# Tuning a minibinder against a glucose-specific EIIA protein

Our target was the glucose-specific EIIA component of the sugar phosphotransferase system from Campylobacterota, or possibly one domain of it. The site was a patch of strands and loops bordered by a helix, mixing hydrophobic, polar and charged side chains.

Target sequence: MFGFFKRKRRDVFSPVDGQLLTLESVDDEVFSQRMAGDGLAILPVGEVFTAPIDGVVTKIFSTNHAYSVKSDQDLEVMVHIGLETVALKGEGFERLAQEGDEVKAGDPIIKADLNYIKAHAKDIVTPILITDESKYEAIDKNTNVVITGDAIMEVI

We began with a 67-residue minibinder of three helices.

Starting sequence: NNDEEDRERLEKLRSLLDKFAKLYVNGELKISRKELVESLAQKFDVDEEVVEKEFKRRVREYRRRRR

The predicted pose of the binder on its target:
Amino acid sequence: MFGFFKRKRRDVFSPVDGQLLTLESVDDEVFSQRMAGDGLAILPVGEVFTAPIDGVVTKIFSTNHAYSVKSDQDLEVMVHIGLETVALKGEGFERLAQEGDEVKAGDPIIKADLNYIKAHAKDIVTPILITDESKYEAIDKNTNVVITGDAIMEVI
Amino acid sequence: NNDEEDRERLEKLRSLLDKFAKLYVNGELKISRKELVESLAQKFDVDEEVVEKEFKRRVREYRRRRR
Repeated sequence: MFGFFKRKRRDVFSPVDGQLLTLESVDDEVFSQRMAGDGLAILPVGEVFTAPIDGVVTKIFSTNHAYSVKSDQDLEVMVHIGLETVALKGEGFERLAQEGDEVKAGDPIIKADLNYIKAHAKDIVTPILITDESKYEAIDKNTNVVITGDAIMEVI
Repeated sequence: NNDEEDRERLEKLRSLLDKFAKLYVNGELKISRKELVESLAQKFDVDEEVVEKEFKRRVREYRRRRR
């Protein structure tokens, strides 16, 4: 079937409800200068952060502020909840999944207390990073409001 | 059915309006009020004027609670 040989679309999905932002707008040079990877950011309004792609949870940082999922197509996506949140040392975060879990996009990974992060860290803005050297295009639908499971990037 | 889907859609819109109104009052919203209202209206297929009215109502209510 000739349609069988078309490139399979590899979308990255919003891990949380919020406002989509560019990485350039993030007030942290590690992210805004793409030192940690390329991608987008979200200003979250929800507190349950989910898998951004189907795959395996390859990393949940010991401080629960960031996690990565890797697909069977070698796409790897990291969600970094808030800015300078490693310094919270796990306070304000609840682990909902484990490293090694098979997940679908939208499956819960971490619950984060946004008010605690606002009070004790730099910002709640959440980078969403492609960490394997894949190229991508942002999915721009003329709206910056996204909900969990909306496609936000198409990996080329 | 369609009535349940409409109720769920409108419940989600109301939830987002509440959450974004809090960000707006706290000076934390990263886009303009106009852009937010346009985005929500388009996403939920609701008249912009209705969304703006409901957003403004929540903004006023949240401001009173913050005293």

All the structures and effects on binding here were computed by a prediction model, not measured in a laboratory. A script mutated the binder, and each candidate was compared with the reference, meaning the leading design at that point.

## K19->F and K30->F

K19->F in helix 1, with K30->F in the loop after it, was expected to reduce affinity sharply. K19 had rested on target V45. K30 had met target L21 and L43, made a backbone hydrogen bond to Q19 and formed a salt bridge with D123. Phenylalanine cannot supply that charge, but this candidate had no reliable placement, so the cause remained uncertain.

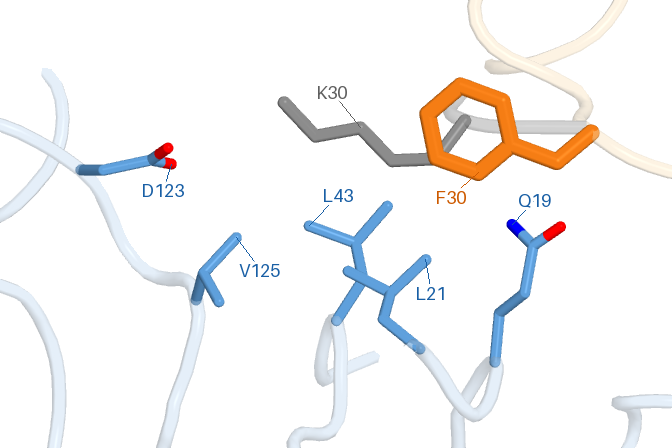
K30->F near target Q19, L21, L43 and D123, with the old side chain gray, the new one orange and target residues blue. In every panel, a dashed line is a polar contact in that particular model; only those that persist from model to model count as bonds in the text.

## K12->L and L29->M

A large reduction in affinity was also expected from K12->L in helix 1 and L29->M in the loop. K12 had paired with target D17 and lain against I147, while L29 only grazed target Q19 and L43. No dependable complex emerged. Losing the charge beside the aspartate was a plausible cause, and we kept the starting design.

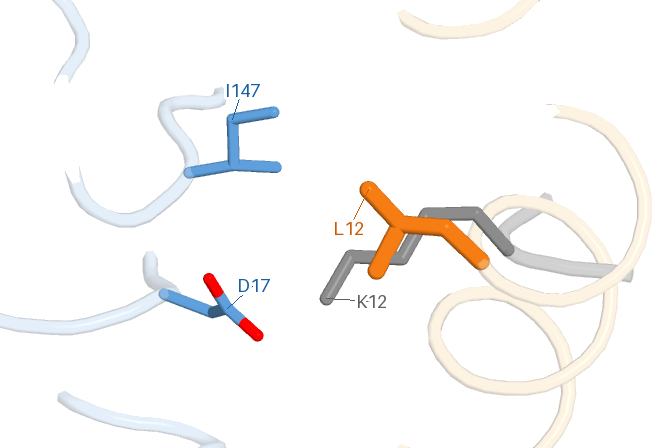
K12->L beside target D17 and I147.

## K19->G, N26->E and S39->Q

K19->G and N26->E in helix 1, with S39->Q in helix 2, were expected to enhance affinity, and this candidate became the reference. Glycine gave up most of the contact with target V45. E26 formed a salt bridge with target K118, which the asparagine had not engaged. Q39 kept serine's contacts with target T143 and V145, and its longer amide side chain hydrogen bonded to the backbone of N144 and V145. Binder K22 also gained a hydrogen bond to target N115. These polar contacts may have helped, though no mutation could be credited alone.

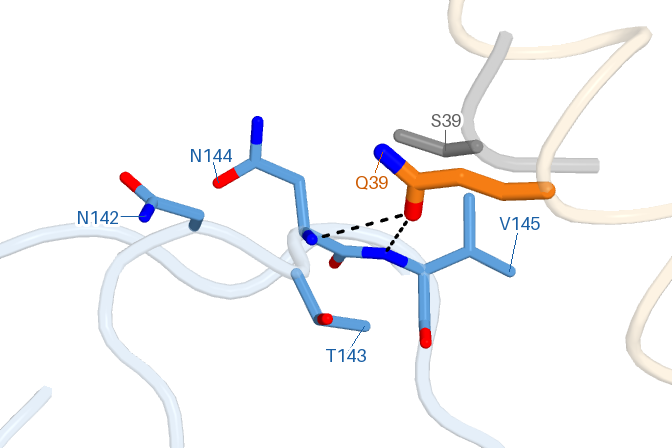
S39->Q beside target T143, N144 and V145.

## K12->Y and L16->F

Two helix 1 mutations, K12->Y and L16->F, were expected to reduce affinity greatly. K12 had bridged to target D17, and L16 had nestled against D17 and I147. The model could not place this candidate reliably. The rings may have crowded the site, or the missing charge may have mattered.

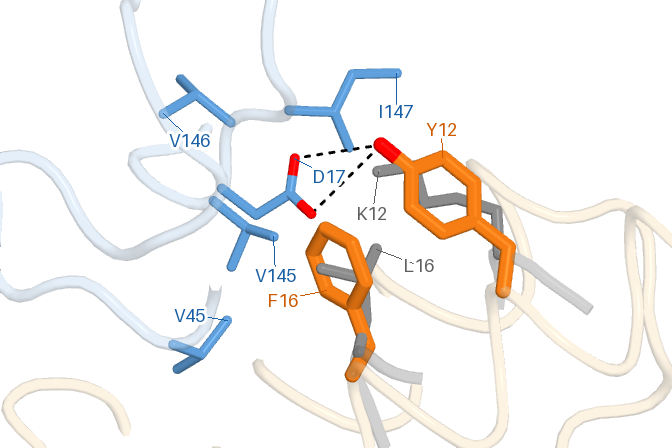
L16->F and K12->Y near target D17, V45 and I147.

## L29->F, L36->M and Q39->N

We saw another steep reduction in expected affinity with L29->F in the loop and L36->M and Q39->N in helix 2. F29 lost leucine's faint contact with target Q19, and M36 merely brushed target V145, as before. N39 hydrogen bonded to target T143 and the N144 backbone, but no longer to the V145 backbone. Asparagine is one carbon shorter than glutamine, so reach may have contributed.

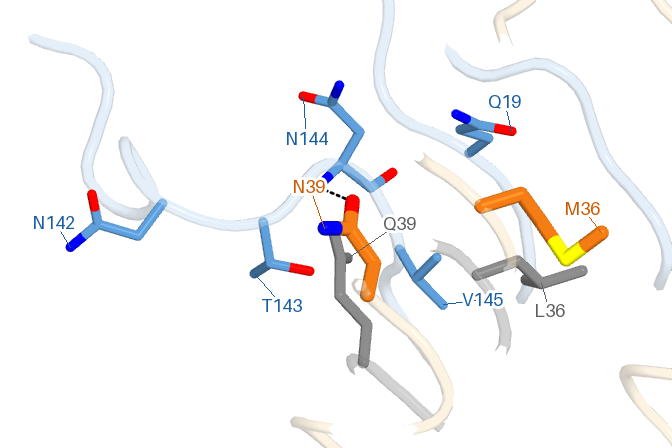
Q39->N and L36->M near target Q19, T143, N144 and V145.

## L16->R and L36->S

With L16->R in helix 1 and L36->S in helix 2, affinity was expected to fall a long way. R16 formed a salt bridge with target D17, but leucine's contact with I147 vanished, as did binder K12's bridge to D17. S36 lost a light touch on target V145. Apparently, arginine just replaced an existing charge pair at the cost of hydrophobic contact.

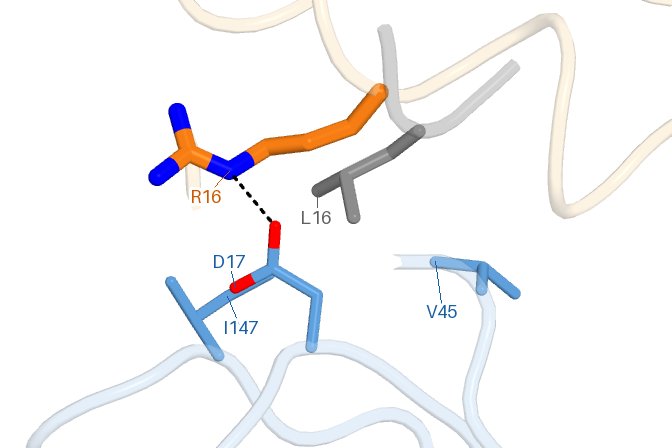
L16->R near target D17, V45 and I147.

## L17->M and E28->R

L17->M in helix 1 and E28->R in the loop were expected to enhance affinity, giving a new reference. Binder position 17 made no lasting target contact either way. E28 had paired with target K118, whereas R28 bridged to D123 and lay along L43. Since binder E26 already served K118, the charge reversal probably let the two positions satisfy different partners, though methionine's share was unknown.

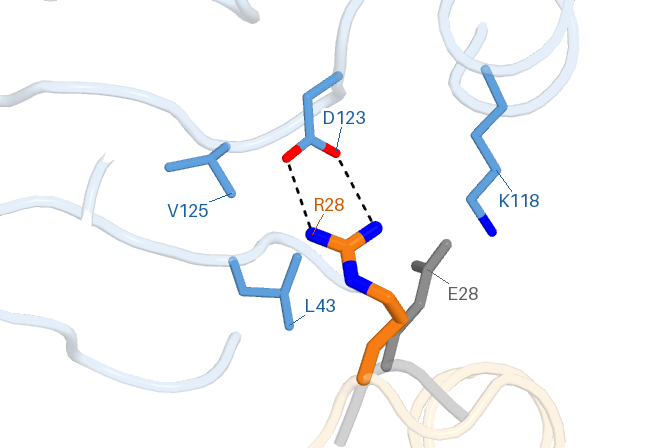
E28->R among target L43, K118 and D123.

## L36->F and K43->R

Expected affinity was essentially unchanged by L36->F and K43->R, both in helix 2, so neither was kept. F36 made fuller contact with target V145, while binder Q39 stopped resting against it. R43 retained the salt bridge to target D150 and leaned on I147 instead of V145. Either positive side chain seemed to serve there.

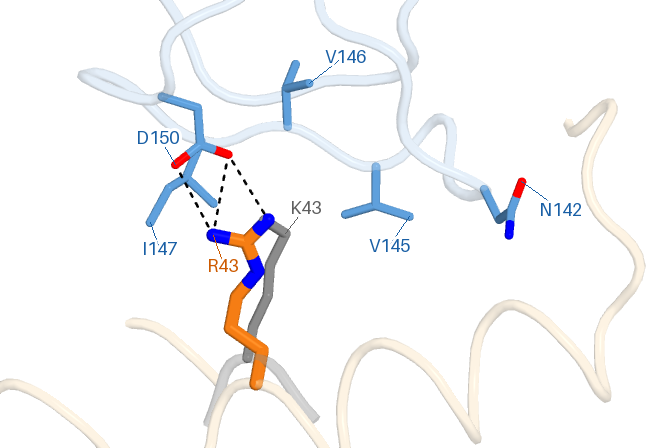
K43->R near target V145, I147 and D150.

## E26->D and K43->L

The next candidate, E26->D in helix 1 with K43->L in helix 2, was expected to reduce affinity. D26 still bridged to target K118. L43 on the binder touched target T143 and V145 but could not replace lysine's salt bridge with D150. That loss was the likelier explanation, though the shorter acid could also have mattered.

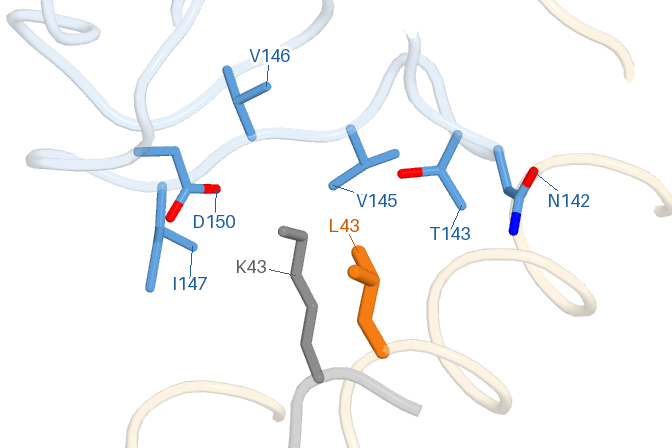
K43->L near target T143, V145 and D150.

## G19->K, E26->D and R28->E

G19->K and E26->D in helix 1, combined with R28->E in the loop, were expected to reduce affinity markedly. K19 regained contact with target V45 and bridged to D17, and D26 held on to target K118. But E28 lost arginine's contacts with target L43 and D123, lying against K118 with its negative charge near D123. That repulsion may have outweighed the added salt bridge.

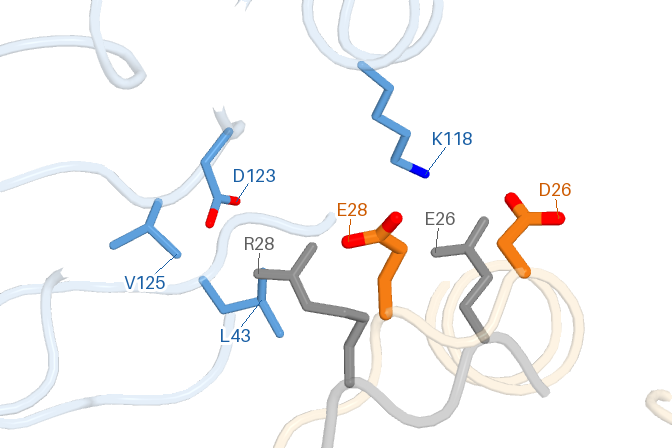
R28->E and E26->D near target L43, K118 and D123.

## K30->Q and I31->M

Enhanced affinity was expected from the loop mutations K30->Q and I31->M, and both entered the reference. Q30 preserved the backbone hydrogen bond to target Q19 and the contact with L21. M31 touched target Q19 and N144, just as isoleucine had. Binder E26 and R28 both settled against target K118. The contacts did not clearly explain the gain, although flexible, unbranched methionine may have fitted better.

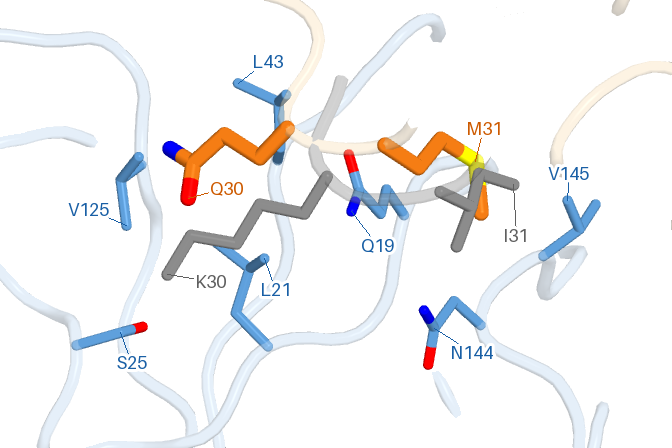
K30->Q and I31->M near target Q19, L21, L43 and N144.

## E61->A and R66->Q

In helix 3, E61->A and R66->Q left expected affinity about the same. Neither position engaged the target before or after, which probably made their charges dispensable. The reference stood.

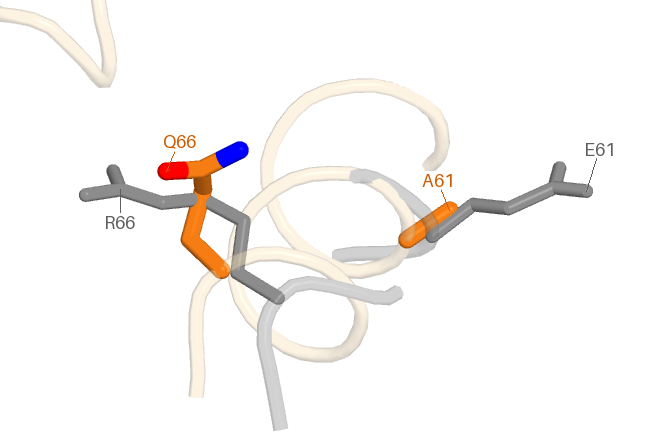
E61->A and R66->Q, with no target residue near enough to draw.

## R28->D, L29->H and Q39->F

R28->D and L29->H in the loop, plus Q39->F in helix 2, were expected to reduce affinity severely. The binder shifted on the target. D28 lost arginine's hold on target D123 and K118, while H29 moved against target L21 and L43. F39 spread over target T143, V145, V146 and I147, but its ring could not make glutamine's hydrogen bonds. The extra surface contact apparently failed to compensate for the lost polar anchors.

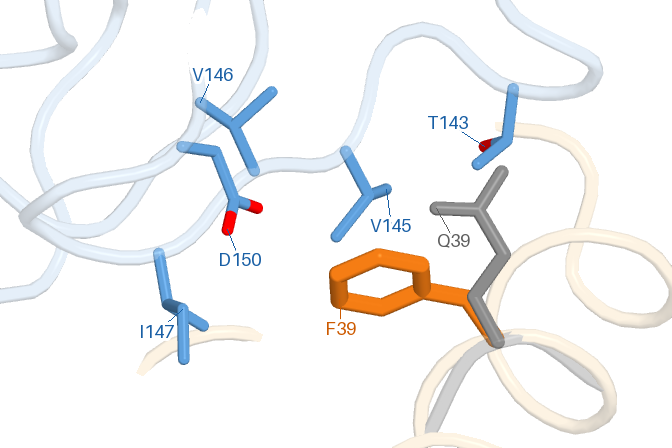
Q39->F near target T143, V145, V146 and I147, with the old binder laid onto the new pose.

## R14->Y and R65->A

No real change in affinity was expected from R14->Y in helix 1 and R65->A in helix 3. Old and new side chains alike stayed clear of the target, and we carried neither mutation forward.

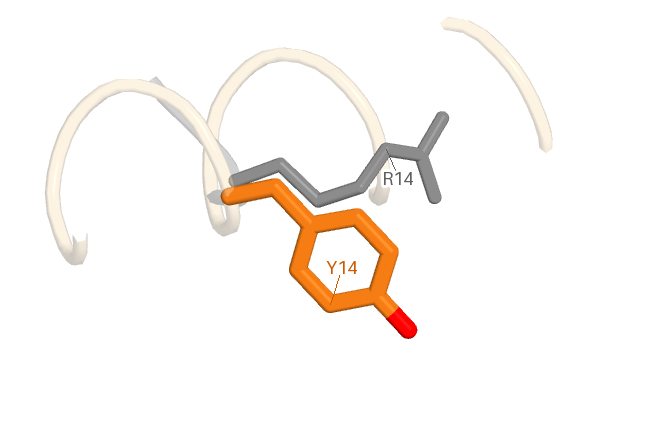
R14->Y, with no target residue within drawing range.

## E26->K and R28->E

Reversing two charges, through E26->K in helix 1 and R28->E in the loop, was expected to reduce affinity. K26 lost the bridge to target K118 and only skimmed N115. E28 took over K118 but abandoned target D123, and binder K22 lost its hydrogen bond to N115. Serving K118 alone seemed a poorer arrangement than serving both target charges.

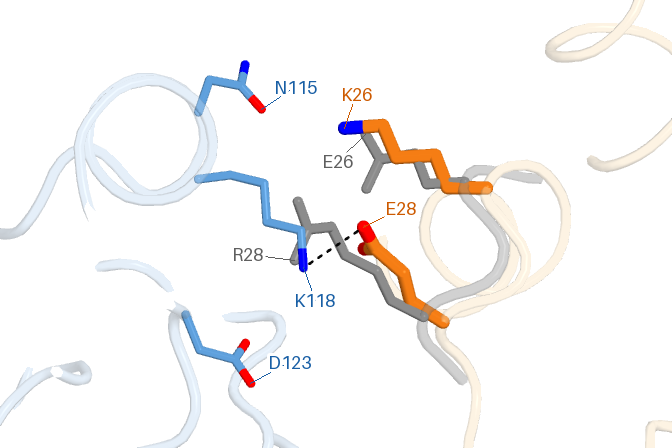
R28->E and E26->K near target N115, K118 and D123.

## Q30->K and R57->K

Q30->K in the loop and R57->K in helix 3 made little difference to expected affinity, and the reference stayed. K30 kept the backbone hydrogen bond to target Q19 and the L21 contact, while position 57 remained away from the interface. Binder K22 lost its bond to target N115 without evident cost. Since restoring lysine did so little, M31 probably accounted for more of the earlier gain than Q30.

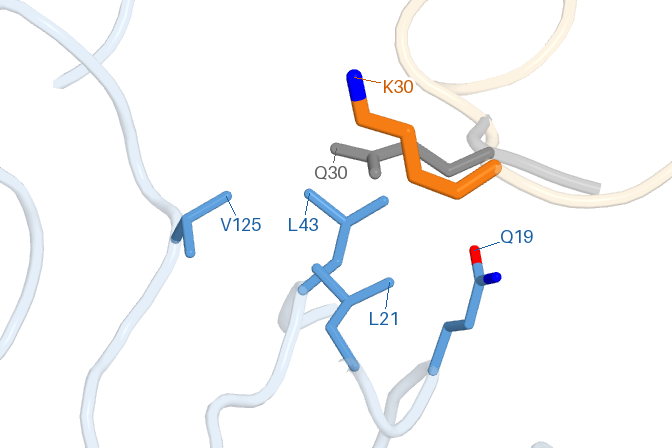
Q30->K near target Q19, L21 and L43.

## L16->I and L23->M

L16->I and L23->M, both in helix 1, were expected to leave affinity about level and were not adopted. I16 still touched target D17 but lost I147. M23 kept target L43 and exchanged V45 for Q19. Similar hydrophobic side chains seemed to be tolerated at both positions.

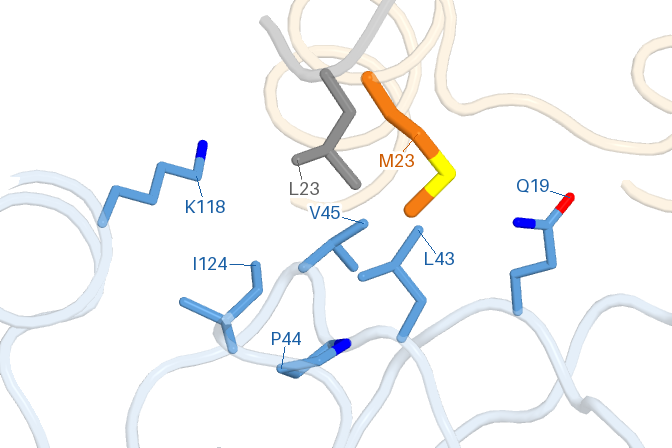
L23->M near target Q19, L43 and V45.

## The resulting design

The best design was the K30->Q and I31->M candidate, which also carried L17->M, K19->G, N26->E, E28->R and S39->Q. Its interface was confidently modelled, and it was expected to enhance affinity greatly over the start.

Final sequence: NNDEEDRERLEKLRSLMDGFAKLYVEGRLQMSRKELVEQLAQKFDVDEEVVEKEFKRRVREYRRRRR

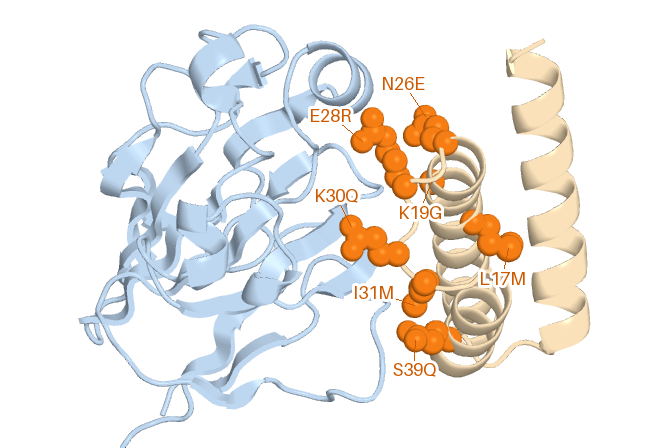
The final complex, with the target pale blue, the binder pale orange and side chains that differ from the start as orange spheres.

## What this target wants

The predictions favored a hydrophobic center ringed by matched charges. Binder L16, F20, L23 and L40 together covered target L43, V45, V145 and I147, though F20 and L40 were never varied. Around them, the preferred pattern was lysine at binder position 12 for target D17, glutamate at 26 for K118, arginine at 28 for D123, and lysine or arginine at 43 for D150.

They also favored glutamine at binder position 39, long enough to bond to the backbone of target N144 and V145, and methionine at 31 against target Q19 and N144. Position 30 kept its backbone hydrogen bond with either glutamine or lysine, and the helix 3 mutations mattered little.

Because mutations came in groups, the warnings were inferences. The predictions argued against uncharged replacements at binder positions 12 and 43, an acid at 28, arginine at 16, a shorter amide at 39, and aromatic rings at 16, 19, 30 or 39.